# An antibody Fv against SRP9, one mutant at a time

Target, signal recognition particle 9 kDa protein (SRP9) from Aphidomorpha, possibly one domain of it: MYLKTWKEFETASYNLLLKDPTRVRCTMKYCHSESTVQLKVTDNITCLQFKTTDIQYVKKIEVFYATIMKQITSSEL

Starting Fv: VH: QVQLVQSGAEVKKPGASVKVSCKAFGYTFTDYYIHWVRQAPGQGLEWVGWIYIDDGETNYAQKFQGRVTMTRDTSISTAYMELSRLRSDDTAVYYCARSDGIMAPLDIWGQGTMVTVSS VL: DIQMTQSPSSVSASVGDRVTIACRASESVRAFLNWYQQRPGKAPQLLIYAADLLHSGVPSRFSGSGSGTDFTLTINSLQPEDFATYYCQQNKSYPYTFGGGTKLEIK

Modelled complex:
Amino acid sequence: MYLKTWKEFETASYNLLLKDPTRVRCTMKYCHSESTVQLKVTDNITCLQFKTTDIQYVKKIEVFYATIMKQITSSEL
Amino acid sequence: QVQLVQSGAEVKKPGASVKVSCKAFGYTFTDYYIHWVRQAPGQGLEWVGWIYIDDGETNYAQKFQGRVTMTRDTSISTAYMELSRLRSDDTAVYYCARSDGIMAPLDIWGQGTMVTVSS
Amino acid sequence: DIQMTQSPSSVSASVGDRVTIACRASESVRAFLNWYQQRPGKAPQLLIYAADLLHSGVPSRFSGSGSGTDFTLTINSLQPEDFATYYCQQNKSYPYTFGGGTKLEIK
């Protein structure tokens, strides 16, 4: 499911993570032919996606990806 | 260059209100949160709340609920914080700060606005 | 509210020293923990986010560690510009809260 705004995608992604961080995966893809970046966050039940060609999101994506991957790979508990 | 520039110092009496402005430069204002954080003289930092600029959604610390209002004017890239029914313990420097997202850190800070509440 | 406790409240050190500052949360904040530096008379500046990720442009002598409730900020080989007050902040749960600060002074 593609979410239309970054706020909706980020909010839903963190809600999914905090429910069960051990089941969450995050992937990023770049499509050269469309100059698009795609993000996917899933627990294999819910699939959240965001797609953009806007370079202004590069910084947001970097911070988001680093943060969520840190939470996913954390050895807490 | 990315920066946040705040309005000048204010001196108020107890019971008054104050409205502090925070003007953004060098980035797409609507794509970010603006947080407000205050610091009493010689003290630590206290989070007041945030506003998401695009839709105007706010979240206030419970301590300030009912006395604080955060707004924005996207046409001039400016966020505002209004604090009402001021008390002497509201005397502080008020900072605005930007975040990239709901769980993102505060990566750009304004210079601060001193608000003095004196009887 | 999640209380953030920093220790020590102040520390004196010399240029070239290694300093470690502790931050403890009253309940787990996972890795939603940020560190800020505030030089006298200035606004805070972001150093570290997500417990151990360096913000862009921050010198590598700064490092963070920890998750859950116990976190540390380490400054290797102190420089004159590092004498400031340091704050931890949790951004897992509302209201977001800061530690009381640690003032790093020149010895």

The site is mostly helical. The heavy chain meets target Lys7, Glu10, Tyr14, Lys59 and Lys60, while the light chain covers target Ala66, Lys70 and Gln71 and shares Tyr14. All structures and binding changes here are computed predictions, not measurements.

Binder residues are marked heavy or light, and numbering is sequential along each chain rather than by an antibody scheme. Each mutant is built on and compared with the best design so far, called the reference.

## CDR-L2 and CDR-H2

Light His55Asp, in CDR-L2, has an essentially neutral predicted effect, so the start remains the reference. The histidine only grazes target Lys59, and the aspartate finds no steady partner despite its complementary charge. Light Arg30 also loses its salt bridge to target Glu76, with no evident net cost.

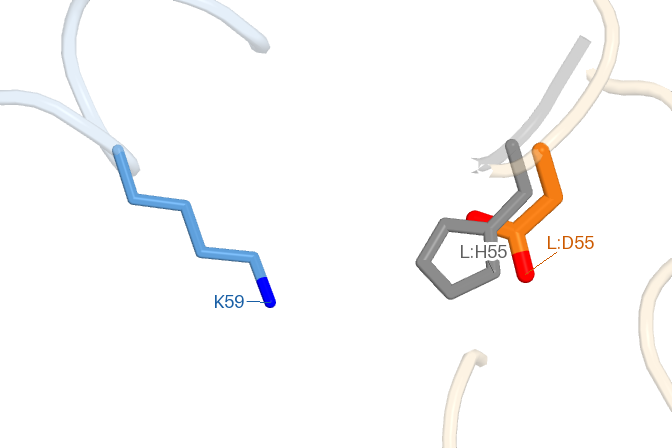
Light His55Asp near target Lys59, with the old side chain gray, the new one orange and the target blue. The close-ups each come from a single predicted structure, whose polar contacts are dashed; only those that persist from model to model count as bonds in the text.

Light Leu53Ser, in the same loop, is expected to hurt and is dropped. Leucine rests against target Ala66, whereas serine merely brushes target Lys70. A small hydrophobic contact seems to be what goes missing.

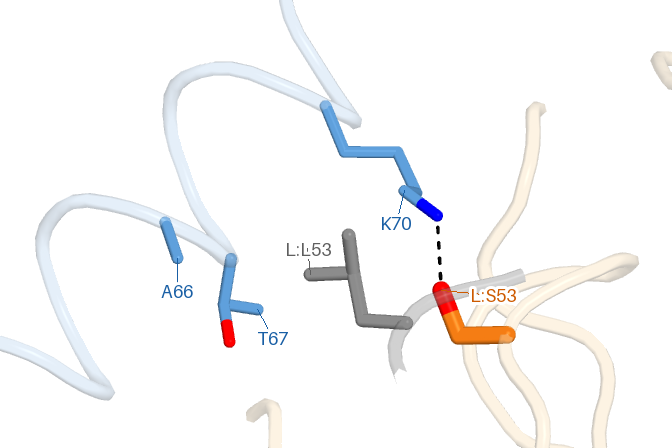
Light Leu53Ser with target Ala66, Thr67 and Lys70.

With heavy Tyr52Gln, in CDR-H2, the modelled interface deteriorates sharply. The tyrosine lies against target Lys7, and aromatic rings are generally good partners for lysine. The mutant cannot be placed reliably on the target, so there are no new contacts to interpret.

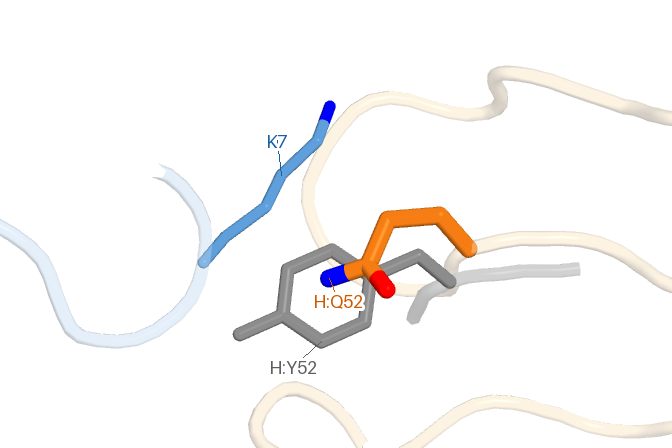
Heavy Tyr52Gln beside target Lys7.

## CDR-L3 and CDR-L2

The predicted effect of light Asn91His, in CDR-L3, is positive, and this mutant becomes the reference. Asparagine has no steady target contact, and histidine only just reaches target Tyr14.

The benefit may be indirect, through CDR-H3. Heavy Ile102 shifts its packing from target Glu10 to Tyr14, while heavy Met103 gains packing and a backbone hydrogen bond with target Glu10. Meanwhile, light Arg30 gives up its bonds to target Gln71 and Glu76.

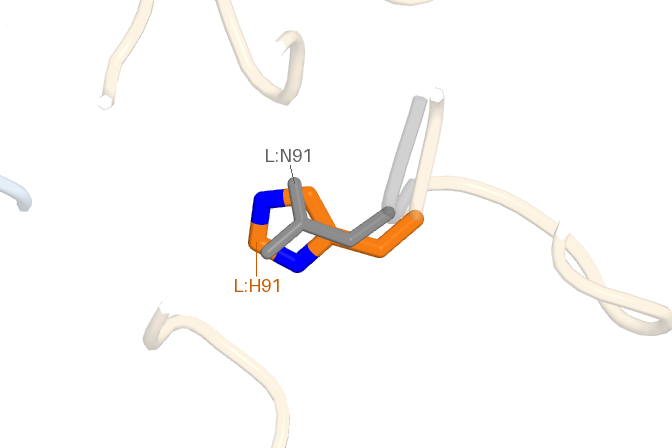
Light Asn91His, with no target residue close enough to draw.

Light Asp52Leu, in CDR-L2, has a negative predicted effect. Leucine still touches target Lys70, but the aspartate's salt bridge to it is gone, which suggests that charge matters more here than nonpolar contact.

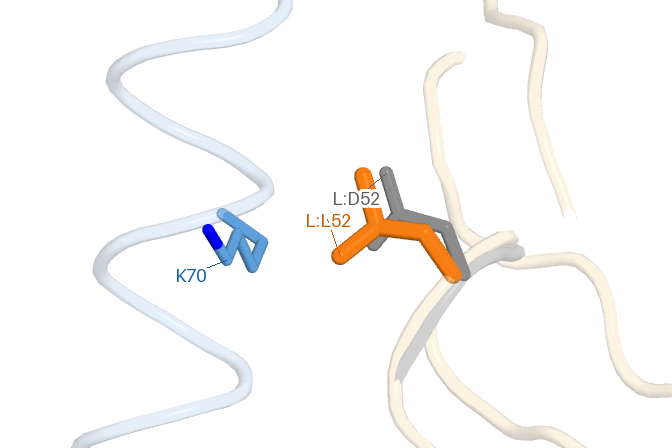
Light Asp52Leu beside target Lys70.

Next door, light Leu53Gly is expected to hurt badly. As with serine, the contact with target Ala66 disappears. This time heavy Tyr32 and Met103 also lose packing against target Lys60 and Glu10, respectively. Glycine's flexibility may add to the cost of losing the leucine.

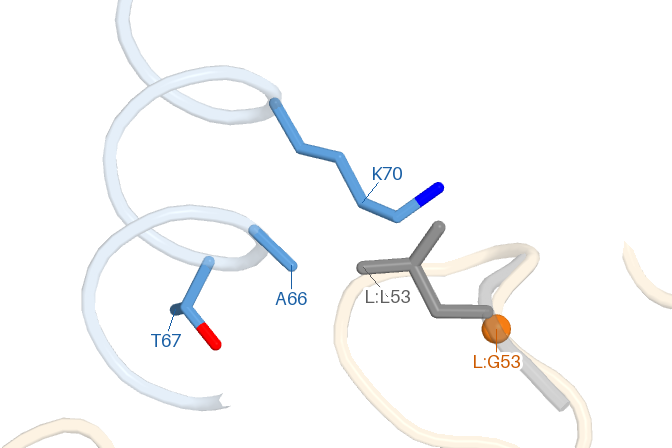
Light Leu53Gly with target Ala66, Thr67 and Lys70.

## CDR-H1, CDR-H3 and CDR-L1

With heavy Asp31Leu, heavy Asp100Glu and light Arg30Gly together, the modelled interface improves, and all three enter the reference. In CDR-H1, heavy Leu31 removes a negative charge near target Asp54, packs against target Gln56 instead of Tyr57, and keeps the backbone hydrogen bond to target Lys60. In CDR-H3, the longer heavy Glu100 retains the salt bridge to target Lys60 and also lies along Lys59.

In CDR-L1, light Gly30 gives up the arginine's contacts with target Leu17 and Pro21. Less repulsion and better reach could explain the net gain, but no single swap can be credited.

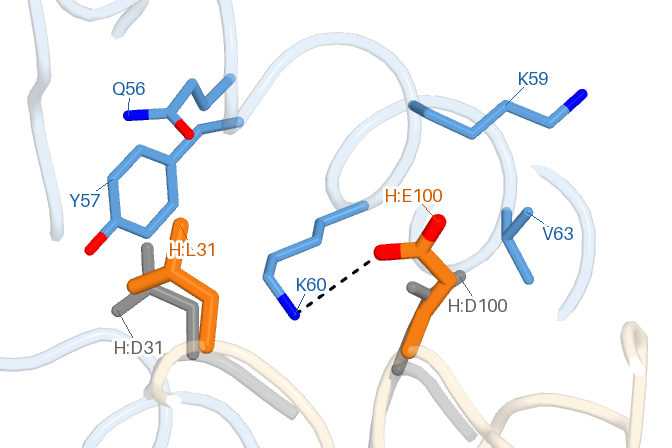
Heavy Asp100Glu and Asp31Leu with target Gln56, Tyr57, Lys59 and Lys60.

Combining heavy Tyr32Phe, heavy Gly101Glu and light Phe32Trp gives a strongly negative predicted effect. Heavy Phe32 loses only a marginal contact with target Lys60. Light Trp32 stays on target Tyr14 and Gln71, trading Thr67 for Leu17.

Heavy Glu101 is the likeliest culprit, although it is not tested alone. It puts a carboxylate near target Glu10 and against the hydrophobic Val63 and Phe64. In the same mutant, heavy Met103 loses its hold on target Glu10 and Ile68.

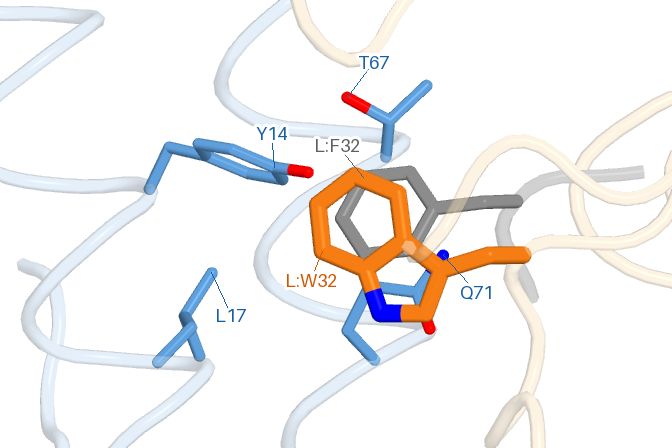
Light Phe32Trp among target Tyr14, Leu17, Thr67 and Gln71.

## The light chain along target Val63 to Gln71

The framework swap light Tyr49Ser is expected to hurt. Tyrosine reaches target Val63, while serine makes no lasting contact. Light Phe32 and Ala50 also come away from target Thr67, so the ring may help seat its neighbours.

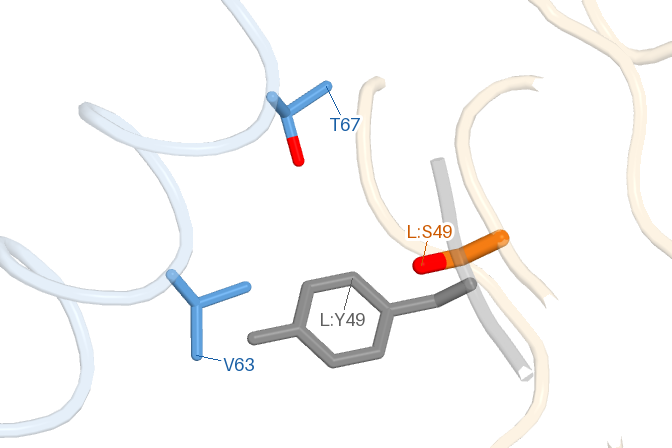
Light Tyr49Ser with target Val63 and Thr67.

Light Ala31Val, in CDR-L1, is expected to help and joins the reference. Valine keeps alanine's contact with target Lys70 and its backbone hydrogen bond to Gln71, and now packs against that glutamine too. Nearby, light Phe32 gains target Leu17 and Leu77, and light Ser28 bonds to the backbone of target Leu77. The extra bulk appears to give a closer fit, although heavy Met103 leaves target Leu17 and light Leu53 leaves target Lys70.

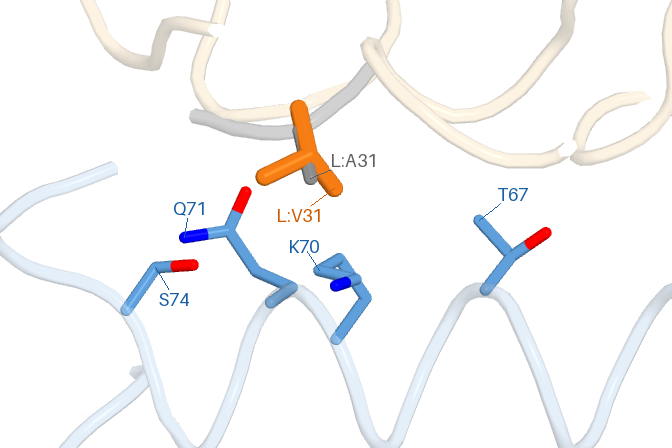
Light Ala31Val with target Thr67, Lys70, Gln71 and Ser74.

## Around target Lys7, Glu10 and Tyr14

The modelled interface deteriorates greatly with heavy Tyr52Asp, heavy Asp55Tyr and heavy Glu100Asp. The first two exchange ring and acid within CDR-H2, and target Lys7 still receives both packing and a salt bridge. The shorter heavy Asp100 loses the contact with target Lys59 and the salt bridge to Lys60. That loss may contribute, but an earlier reference also has aspartate there, and the contacts do not fully explain so large a drop.

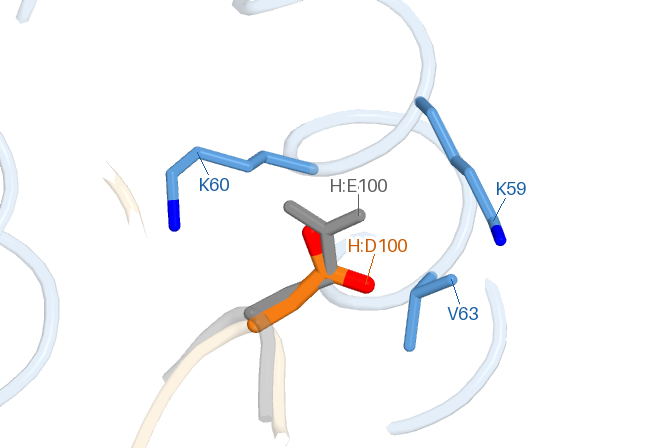
Heavy Glu100Asp with target Lys59, Lys60 and Val63.

Heavy Met103Trp, light Ser28Tyr and light Tyr49Ile are together expected to hurt severely. The tryptophan covers methionine's target partners, Glu10, Tyr14, Phe64 and Ile68, and adds Ser13 and Thr67. However, light Tyr28 loses the hydrogen bond to target Leu77, light Ile49 misses target Val63, and heavy Glu100 loses its salt bridge. The bulky ring might displace its surroundings, but the swaps cannot be separated.

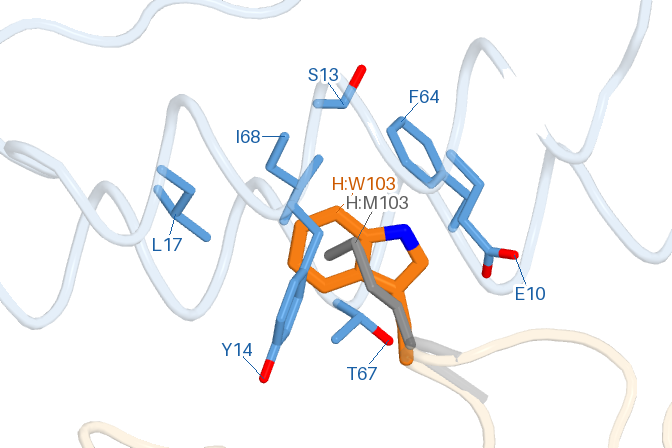
Heavy Met103Trp among target Glu10, Tyr14, Phe64 and Ile68.

For heavy Tyr52Arg, the predicted effect is negative. Arginine lies against target Lys7 as tyrosine does, but brings a like charge, and the lysine trades its salt bridge with heavy Glu57 for one with heavy Asp54. Taken with the glutamine mutant, this suggests a preference for an uncharged aromatic ring.

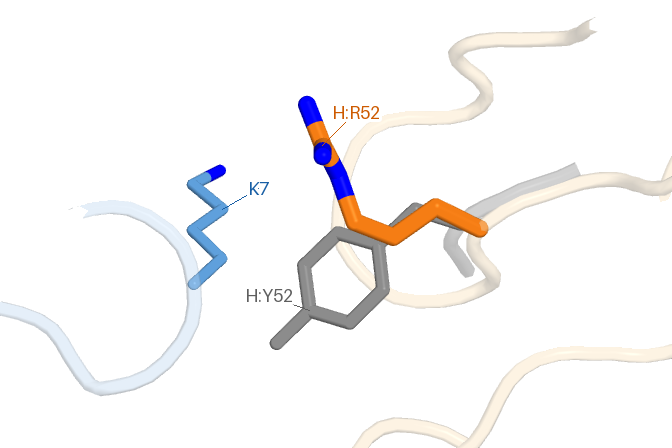
Heavy Tyr52Arg beside target Lys7.

Heavy Met103His also makes the modelled interface deteriorate. Histidine keeps only target Tyr14, losing Phe64, Ile68 and both the packing and backbone hydrogen bond with Glu10. A flexible, nonpolar chain probably fits between these helices better than a polar ring.

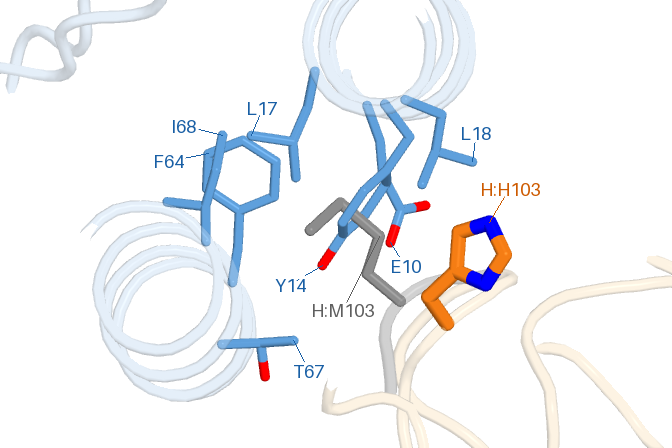
Heavy Met103His among target Glu10, Tyr14, Phe64 and Ile68.

Light Phe32Asp has a large negative predicted effect. The phenylalanine spans target Tyr14, Leu17, Thr67, Gln71 and Leu77. Aspartate offers hydrogen bonds to target Tyr14 and Gln71, which apparently cannot replace that broad packing. Light Ser28 and Val31 lose their own hydrogen bonds as well.

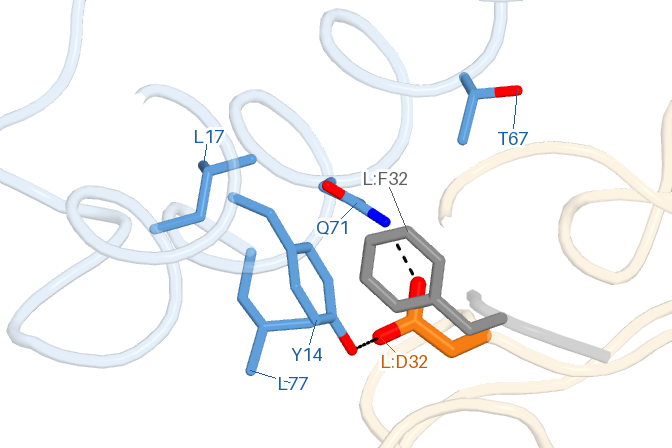
Light Phe32Asp among target Tyr14, Leu17, Thr67, Gln71 and Leu77.

The mutant carrying heavy Thr28Pro, heavy Ile102Pro and light Tyr49Ile is expected to hurt binding greatly. In CDR-H1, heavy Pro28 replaces a hydrogen bond to target Gln56 with simple contact. Heavy Pro102, which has no backbone NH, loses the hydrogen bond to target Glu10 along with packing against Thr11 and Tyr14. Heavy Met103 loses its backbone bond too, heavy Glu100 loses its salt bridge, and light Ile49 again misses target Val63. A disturbed CDR-H3 is a plausible cause, though any of the swaps may contribute.

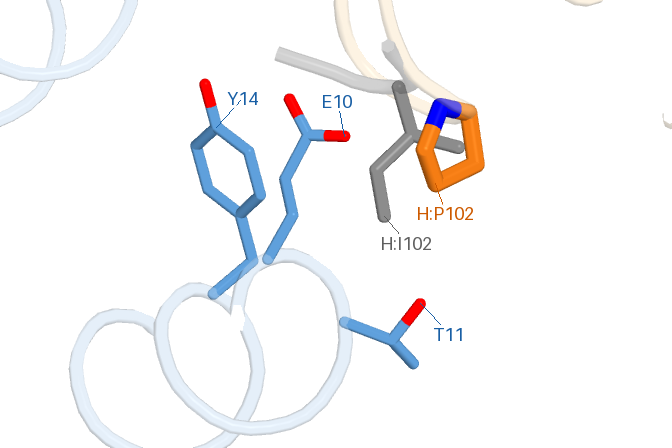
Heavy Ile102Pro with target Glu10, Thr11 and Tyr14.

## The whole interface

The best design carries heavy Asp31Leu and Asp100Glu with light Arg30Gly, Ala31Val and Asn91His. Its interface is modelled with confidence, and its predicted binding is far better than the start's.

Final Fv: VH: QVQLVQSGAEVKKPGASVKVSCKAFGYTFTLYYIHWVRQAPGQGLEWVGWIYIDDGETNYAQKFQGRVTMTRDTSISTAYMELSRLRSDDTAVYYCARSEGIMAPLDIWGQGTMVTVSS VL: DIQMTQSPSSVSASVGDRVTIACRASESVGVFLNWYQQRPGKAPQLLIYAADLLHSGVPSRFSGSGSGTDFTLTINSLQPEDFATYYCQQHKSYPYTFGGGTKLEIK

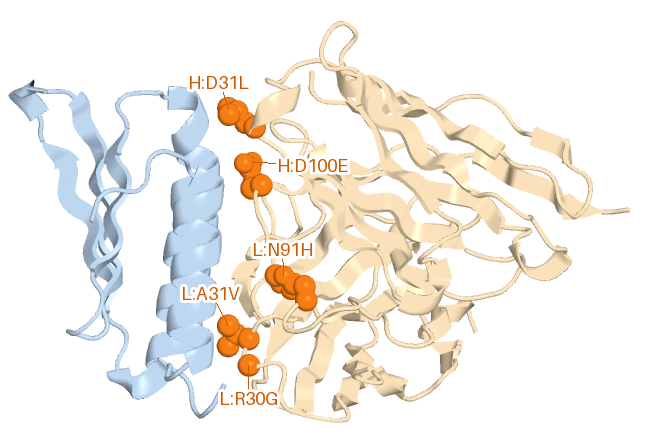
The final complex, with the target pale blue, the binder pale orange and side chains that differ from the start as orange spheres.

The predictions favor a hydrophobic centre around target Tyr14, made of heavy Ile102, a flexible heavy Met103 and an aromatic light Phe32, with the CDR-H3 backbone bonded to target Glu10. Light His91 may support this arrangement indirectly. Along target Val63 to Gln71, they favor a ring at light 49 and aliphatic side chains at light 31 and 53.

Around that centre, the favored designs pair target lysines with acids: heavy Asp55 and Glu57 for Lys7, alongside the ring of heavy Tyr52, then heavy Glu100 for Lys60 and light Asp52 for Lys70.

The models argue against shrinking the packing residues, making them polar, or placing like charges together. On the weaker evidence of combined swaps, they also discourage proline or extra bulk at heavy 101 to 103.